Molecular recognition of ACR by a minibinder

The target is ACR, a protein from Pseudomonadota, of which this chain may be a single domain.

Target sequence: MELALTADQRSEGLMYRREMAPDHGMLFDMERVAPAHFWMRNTYISLDIIFIEKNGRVATIAANTEPLSERMIGSGVPVRFVLELVAGTAAKIGLAPGDRVDHPVIAAAQ

Starting binder, 92 residues: QEVSPGEVLVTLRSGESFRFPLRSDVEFFKFDYLIEAETEESLKAALLAAFARLDREHPGYRIVGPAGINPSPDDDNKYRVILPAAPKELLQ

The two are predicted to dock like this:
């Protein structure tokens, strides 16, 4: 088994922060309705990971995820989409399960 | 309300809504890998191998977010892994 041993994770972490830290989020279409998991092992910035059902309803929220954590983060229930925002955003606006997320990709999946 | 591809609209059950921009102006790819693992420990080892595979097969790209992992519907030991990556020249 080959492990990817990087020589300078500090340099990579700085690069990821500059590109992942902005006020821009990422929306994932997982393409299947299934329990989804995310692994922060390669991620240097804290995120709110928002798990979304096919119909656009928020199912569960993994808030303030720990950078570089070895723990798997799961949706706990079947979902289709995942929205990643900078950590603290969900708490700031009061986002909770049952709220709605709209985007053309989600609309097209109906 | 109209929602462009470059943003999401979040609407709380209170009716209050918020718009958040998405990384629509940075080209990135979602690289899909099929991996097999029987335990959580072997799954993590396979994920690290998938990171190394992406680096070898697509050396001009850098992973820009956490690995997404979906179990296969027909086999408890198979997983679809989604690695978000962007060209290195766009990450400066």

The site offers backbone hydrogen bonds along three strands, at target Gly25, at target His37 and Trp39, and at target Arg100 and Asp102. Around them lie the target's nonpolar Met26, Phe28, Met30, Phe38 and Ile93, and its acidic Glu19, Glu31 and Asp99. All structures here are predicted, and the binding outcomes are computed from them rather than measured. Each mutant carries substitutions in the binder and is compared with the baseline, the best design up to that point.

1. With valine in place of Pro66, the predicted interaction suffers. The loop proline nestles among target Phe38, Met40, Leu47 and Glu84, whereas valine rests only on target Trp39. The pose shifts and binder Ala67 loses its backbone pairing with that tryptophan, suggesting that proline both fills a recess and positions the following strand.

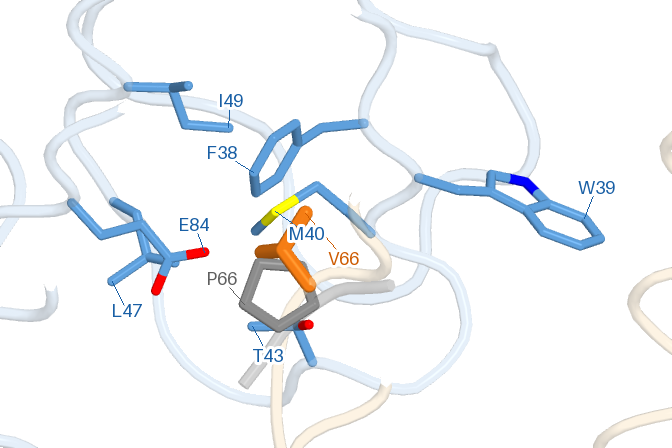
Valine (orange) in place of binder Pro66 (gray), with target residues including Phe38, Trp39 and Met40 in blue. Here and below, any dashes link polar atoms that lie close in one sampled model; the text goes by what most predictions agree on, which may be fewer bonds.

2. Phenylalanine in place of Leu22 produces essentially no change in predicted binding. The ring keeps this loop position's contacts with target Gly25, Met26 and Leu27 and adds target His103. The binder shifts, however, and its Pro21 loses a backbone bond to target Gly25, which may cancel any benefit. Leucine stays.

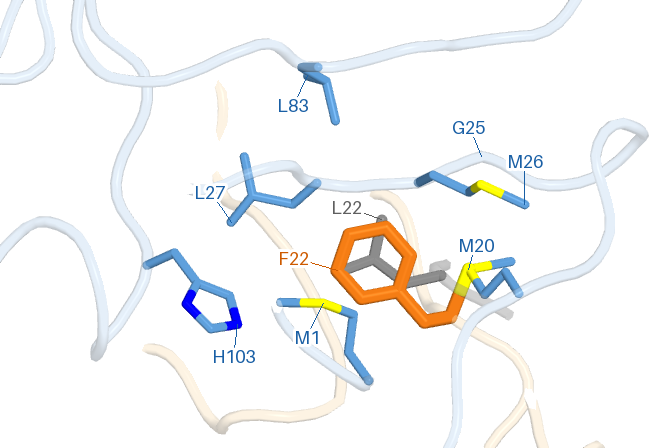
Phenylalanine in place of Leu22 near target Met26, Leu27 and His103, with the old binder laid onto the new pose.

3. Given glutamate in place of Val10, modelled binding drops sharply. Valine, on the binder's first strand, only grazes target Ile93, Leu95, Arg100 and Val101, and glutamate finds no lasting partner. The pose shifts, costing binder Val3 and Pro5 contacts with the target. A charge in mostly nonpolar surroundings probably unsettles the strand.

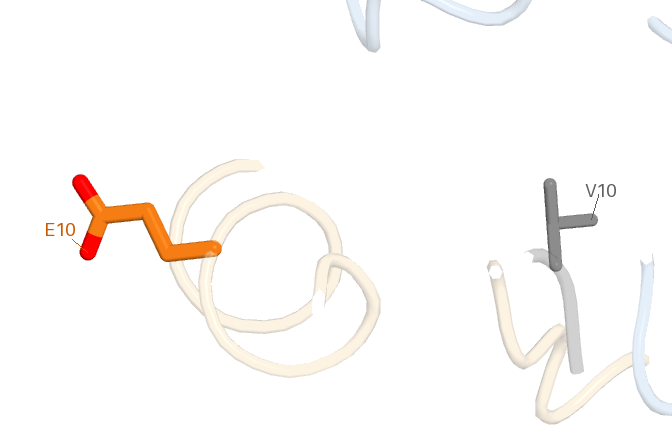
Glutamate in place of Val10, with the old binder laid onto the new pose.

4. The mutant with arginine in place of Leu9 and asparagine in place of Arg23 is predicted to bind about as tightly as the baseline. Arg9 keeps the backbone bond to target Asp102 and adds a salt bridge to it. Asn23 trades target Glu19 and Met26 for target Met20 and Ala21, while binder Val8 loses some packing. Gains and losses appear to balance, and neither substitution is kept.

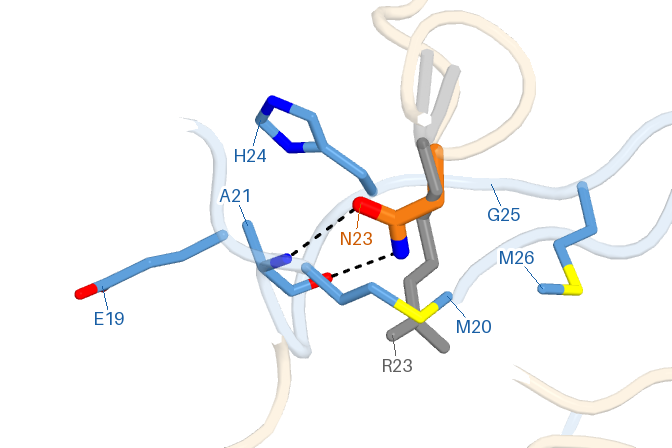
Asparagine in place of Arg23, with target Glu19, Met20, Ala21 and Gly25.

5. With glutamine in place of Val10 and isoleucine in place of Pro66, the computed interaction suffers severely. The complex cannot be modelled reliably, so there are no new contacts to interpret. Both positions have proved sensitive singly, and either substitution or both could be responsible.

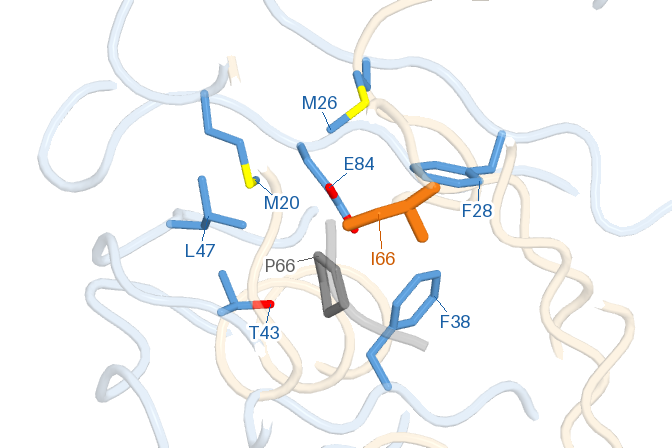
Isoleucine in place of Pro66, laid onto the earlier pose near target Phe38, Leu47 and Glu84.

6. Methionine in place of Leu12, with asparagine in place of Gln92, produces no appreciable change in predicted binding. Methionine retains target Gly94, Leu95 and Asp99 and also reaches target Ile93, as suits a flexible nonpolar chain. The binder's last residue gives up only a faint contact, though hydrogen bonds from binder Arg23 and Asn70 also disappear. The baseline stands.

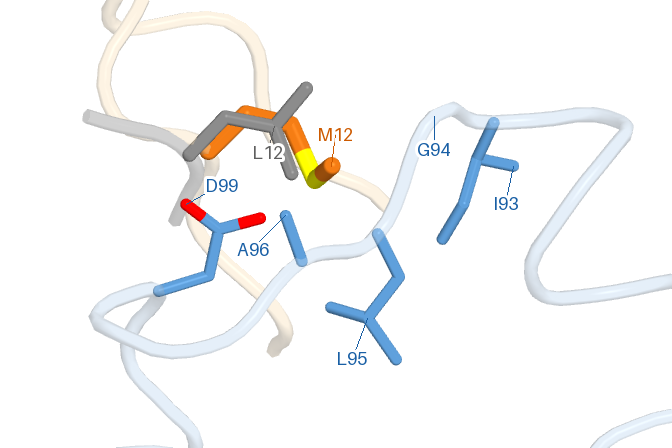
Methionine in place of Leu12, with target Ile93, Leu95 and Asp99.

7. Given alanine in place of Leu22, predicted binding drops. The methyl group still meets target Gly25 but falls short of target Met26 and Leu27. New backbone bonds from binder Arg23 and Asp25 to target Leu27 do not compensate, which suggests that this position needs nonpolar bulk.

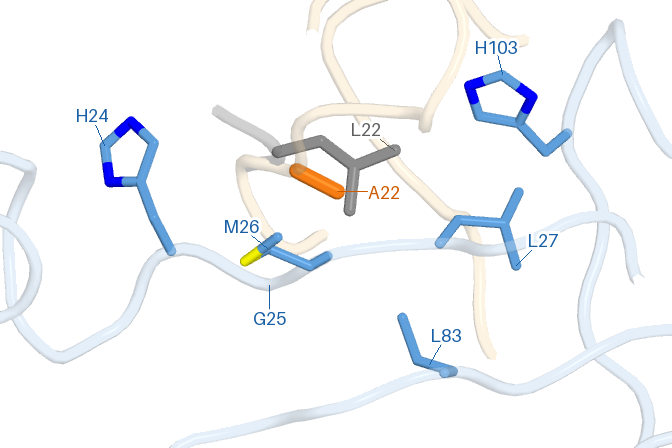
Alanine in place of Leu22, with target Gly25, Met26 and Leu27.

8. The mutant with isoleucine in place of Leu12 and tyrosine in place of Leu22 is expected to bind more loosely. Ile12 loses target Gly94. Tyr22 leaves leucine's partners for target His103, and in the shifted pose binder Arg23 no longer pairs with target Gly25. Since phenylalanine is tolerated, the hydroxyl may be hard to accommodate, although the two substitutions are not separated.

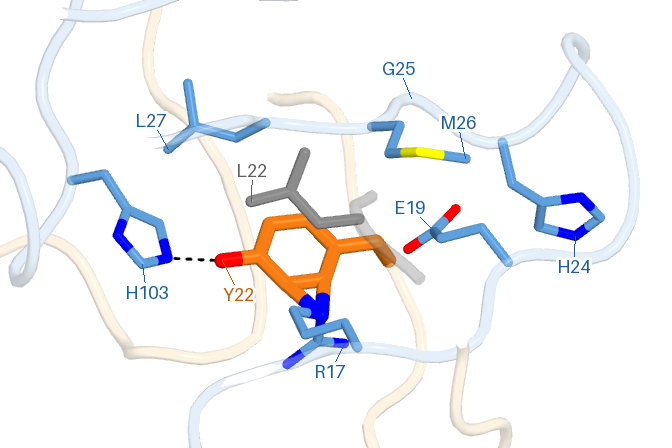
Tyrosine in place of Leu22, with target Gly25, Met26, Leu27 and His103.

9. With isoleucine in place of Ala67, the modelled interaction suffers. The backbone bond to target Trp39 survives, but the larger side chain gains no packing, and binder Ile69 exchanges target Phe38 for target Met72. Branched bulk may disturb how this strand sits, though the contacts offer only a weak explanation.

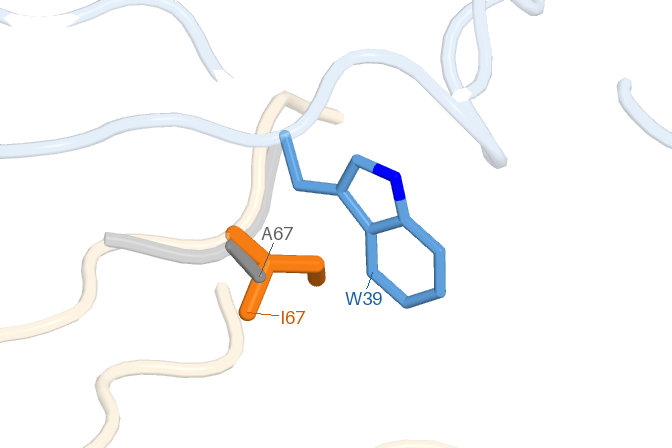
Isoleucine in place of Ala67, beside target Trp39.

10. Methionine in place of Gly65, with lysine in place of Pro71, produces a loss in predicted binding. Met65 packs against target Met26 and Glu84, where glycine makes only glancing contacts. Position 71 goes from brushing target Pro35 to brushing target Arg32, which binder Arg80 now also approaches. Repulsion among these positive charges, or loss of the backbone shapes favored by glycine and proline, could outweigh the added packing.

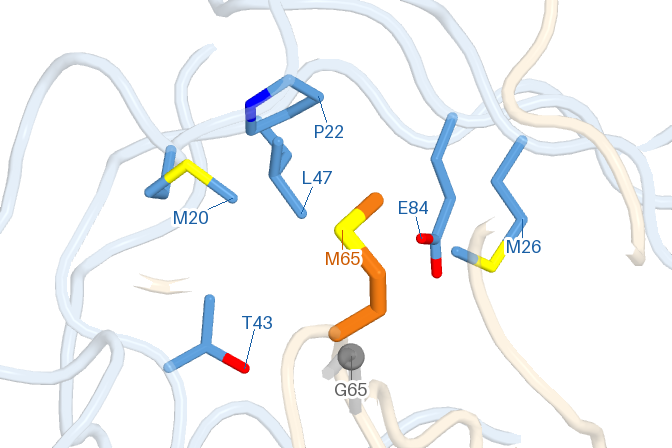
Methionine in place of Gly65, with target Met26 and Glu84.

11. Given arginine in place of Lys30, predicted binding rises. Lysine, on the binder's third strand, bonds to the backbone of target Leu27 and lies against target Phe28. Arginine instead bonds to the backbone of target Asp29 and forms a salt bridge with target Glu31. Its broad guanidinium group, with several hydrogen bond donors, seems suited to serving both partners. This mutant becomes the baseline.

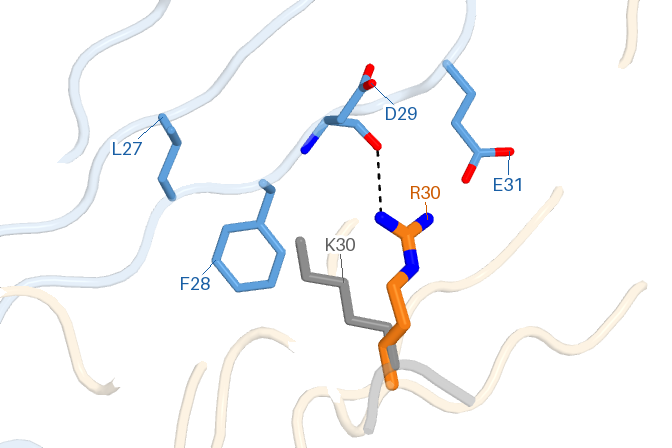
Arginine in place of Lys30, with target Leu27, Phe28, Asp29 and Glu31.

12. The mutant with isoleucine in place of Asn70 and aspartate in place of Ser72 is predicted to bind more tightly. Isoleucine gives up asparagine's hydrogen bond to the backbone of target Met30, but packs against both that residue and target Ala34. Asp72, like serine, only skirts target Arg32. A better nonpolar match and a favorable nearby charge may each contribute, and both substitutions join Arg30 in the baseline.

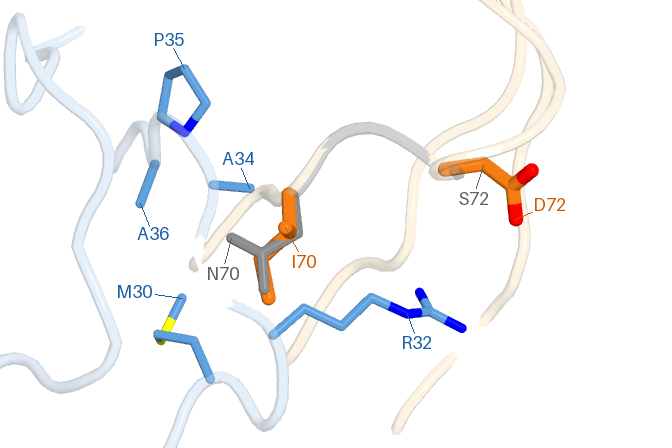
Isoleucine in place of Asn70 and aspartate in place of Ser72, with target Met30, Arg32 and Ala34.

13. With glutamine in place of Ile63, the computed interaction is essentially unaffected. Isoleucine, on the fourth strand, hardly reaches target Glu19, while glutamine packs and hydrogen bonds with target Asn42. The new bond may do little more than replace bonds to water, and the substitution is not kept.

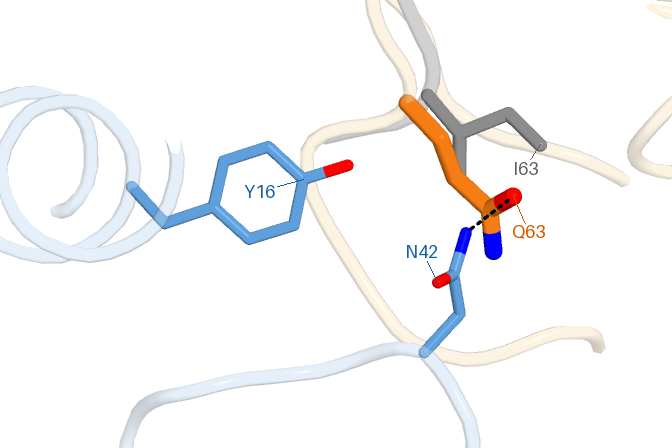
Glutamine in place of Ile63, with target Tyr16 and Asn42.

14. Tyrosines in place of both Leu22 and Val64 produce a loss in modelled binding. Position 64 moves from target Glu19 to target Met26, and Tyr22 has no consistent contact with the target. As in mutant 8, the pose shifts and binder Arg23 loses its pairing with target Gly25. The recurrence points toward Tyr22 without isolating it.

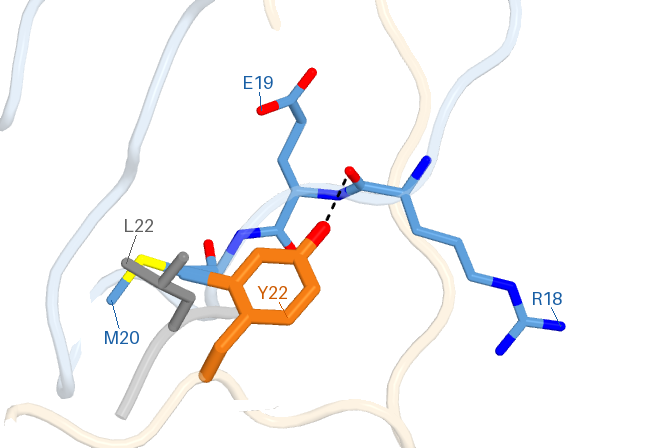
Tyrosine in place of Leu22 with target Arg18, Glu19 and Met20, the old binder laid onto the new pose.

15. Given lysine in place of Ile70, predicted binding drops. Lysine bonds to the backbone of target Met30 and forms a salt bridge with target Glu31, but abandons target Ala34. Binder Arg30 meanwhile loses its links to target Asp29 and Glu31. The two cations apparently compete for one carboxylate, so the new bridge merely displaces an existing one.

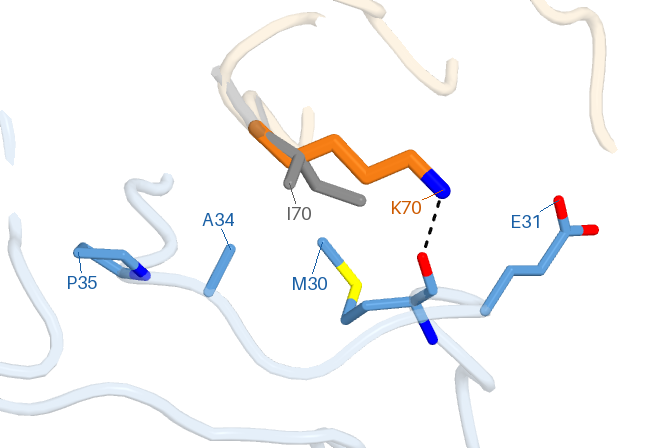
Lysine in place of Ile70, with target Met30, Glu31 and Ala34.

16. The mutant with glutamate in place of Leu22 and leucine in place of Glu40 is expected to bind more loosely. Leu40, on the helix, firms up a marginal contact with target Met72. Glu22 leaves target Gly25, Met26 and Leu27 to hydrogen bond with target His103, which loses its bond to binder Pro5. A charge at this nonpolar position is the likelier cause, though it is not tested alone.

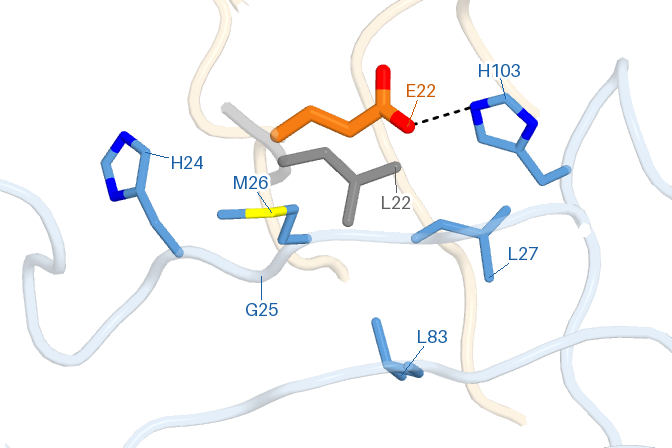
Glutamate in place of Leu22, with target Met26, Leu27 and His103.

17. With glutamine in place of Arg30 and tryptophan in place of Phe51, the predicted interaction suffers. Neutral glutamine rests on target Phe28 and lacks arginine's bonds to target Asp29 and Glu31. Trp51 keeps the helix against target Trp39 and Asn42 and adds target Arg41. Loss of the arginine is a plausible cause in light of mutant 11, but the tryptophan may share in it.

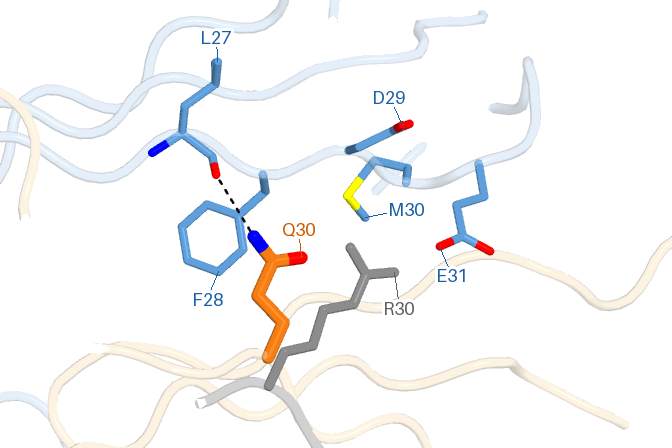
Glutamine in place of Arg30, with target Phe28, Asp29 and Glu31.

18. Alanine in place of Leu90 produces little net change in computed binding. This residue near the binder's end loses a backbone hydrogen bond to target Arg18 and only brushes target Leu3, so its contact appears dispensable. The baseline keeps leucine.

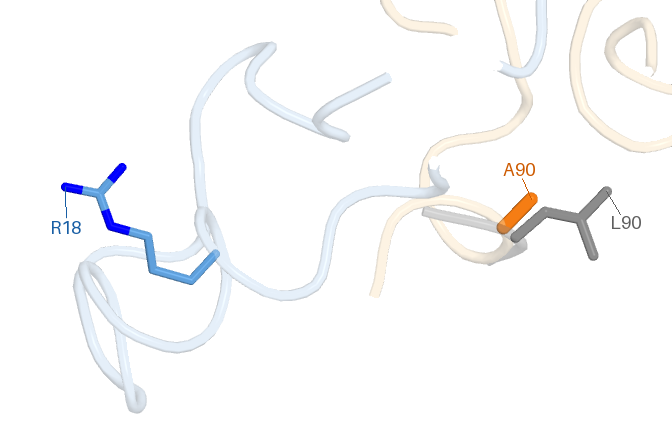
Alanine in place of Leu90, with target Arg18.

19. Given isoleucine in place of Thr11 and glutamate in place of Leu48, predicted binding stays about level. Position 11 still pairs with target Arg100 through its backbone. Glu48 remains against target Trp39 and gains a salt bridge to target Arg41, perhaps offset by binder Val8 losing target Val101 and His103. Neither substitution is carried forward.

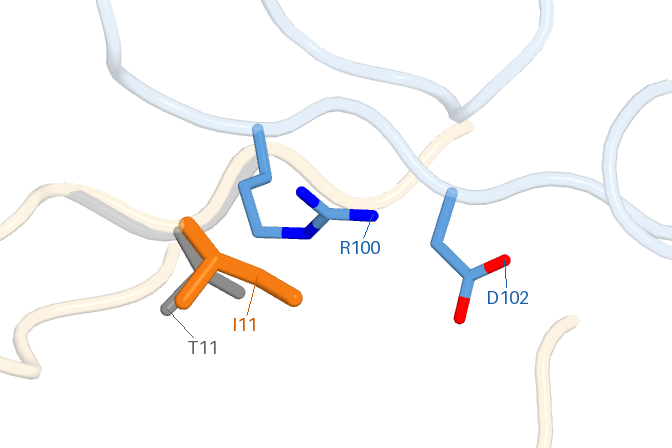
Isoleucine in place of Thr11, with target Arg100 and Asp102.

The best design overall is mutant 12, which differs from the start by Arg30, Ile70 and Asp72. Its interface is modelled with confidence, and it is predicted to bind better than the starting binder.

Final sequence: QEVSPGEVLVTLRSGESFRFPLRSDVEFFRFDYLIEAETEESLKAALLAAFARLDREHPGYRIVGPAGIIPDPDDDNKYRVILPAAPKELLQ

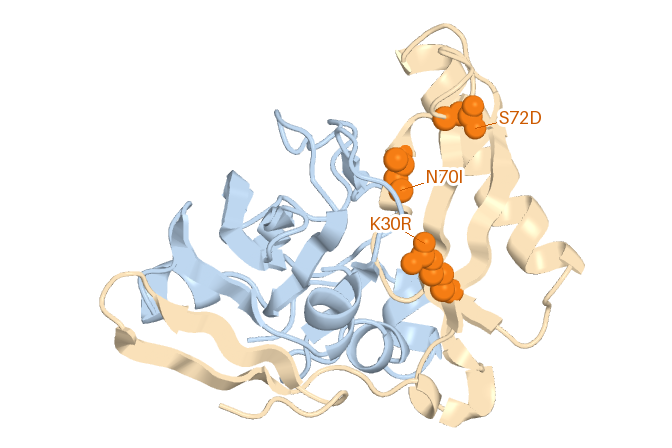
The final complex, with the target pale blue, the binder pale orange and the substituted Arg30, Ile70 and Asp72 side chains as orange spheres.

The predictions favor a binder that preserves backbone pairing with all three target strands, through its positions 9 and 11, 21 and 23, and 67 and 69, and lays its helix against target Trp39. Around those pairings they favor valine at 10, leucine or phenylalanine at 22, proline at 66 and a small alanine at 67. They also favor arginine at binder position 30, facing target Asp29 and Glu31, and the combination of isoleucine at 70, against target Met30 and Ala34, with aspartate at 72.

The substitutions to avoid in the binder are a charge at 10, a small side chain at 22 and probably a polar one, branched residues at 66 or 67, and a lysine at 70 that competes with Arg30. Binder positions 9, 48 and 63 accept new salt bridges or hydrogen bonds, but the mutants carrying them show no predicted gain.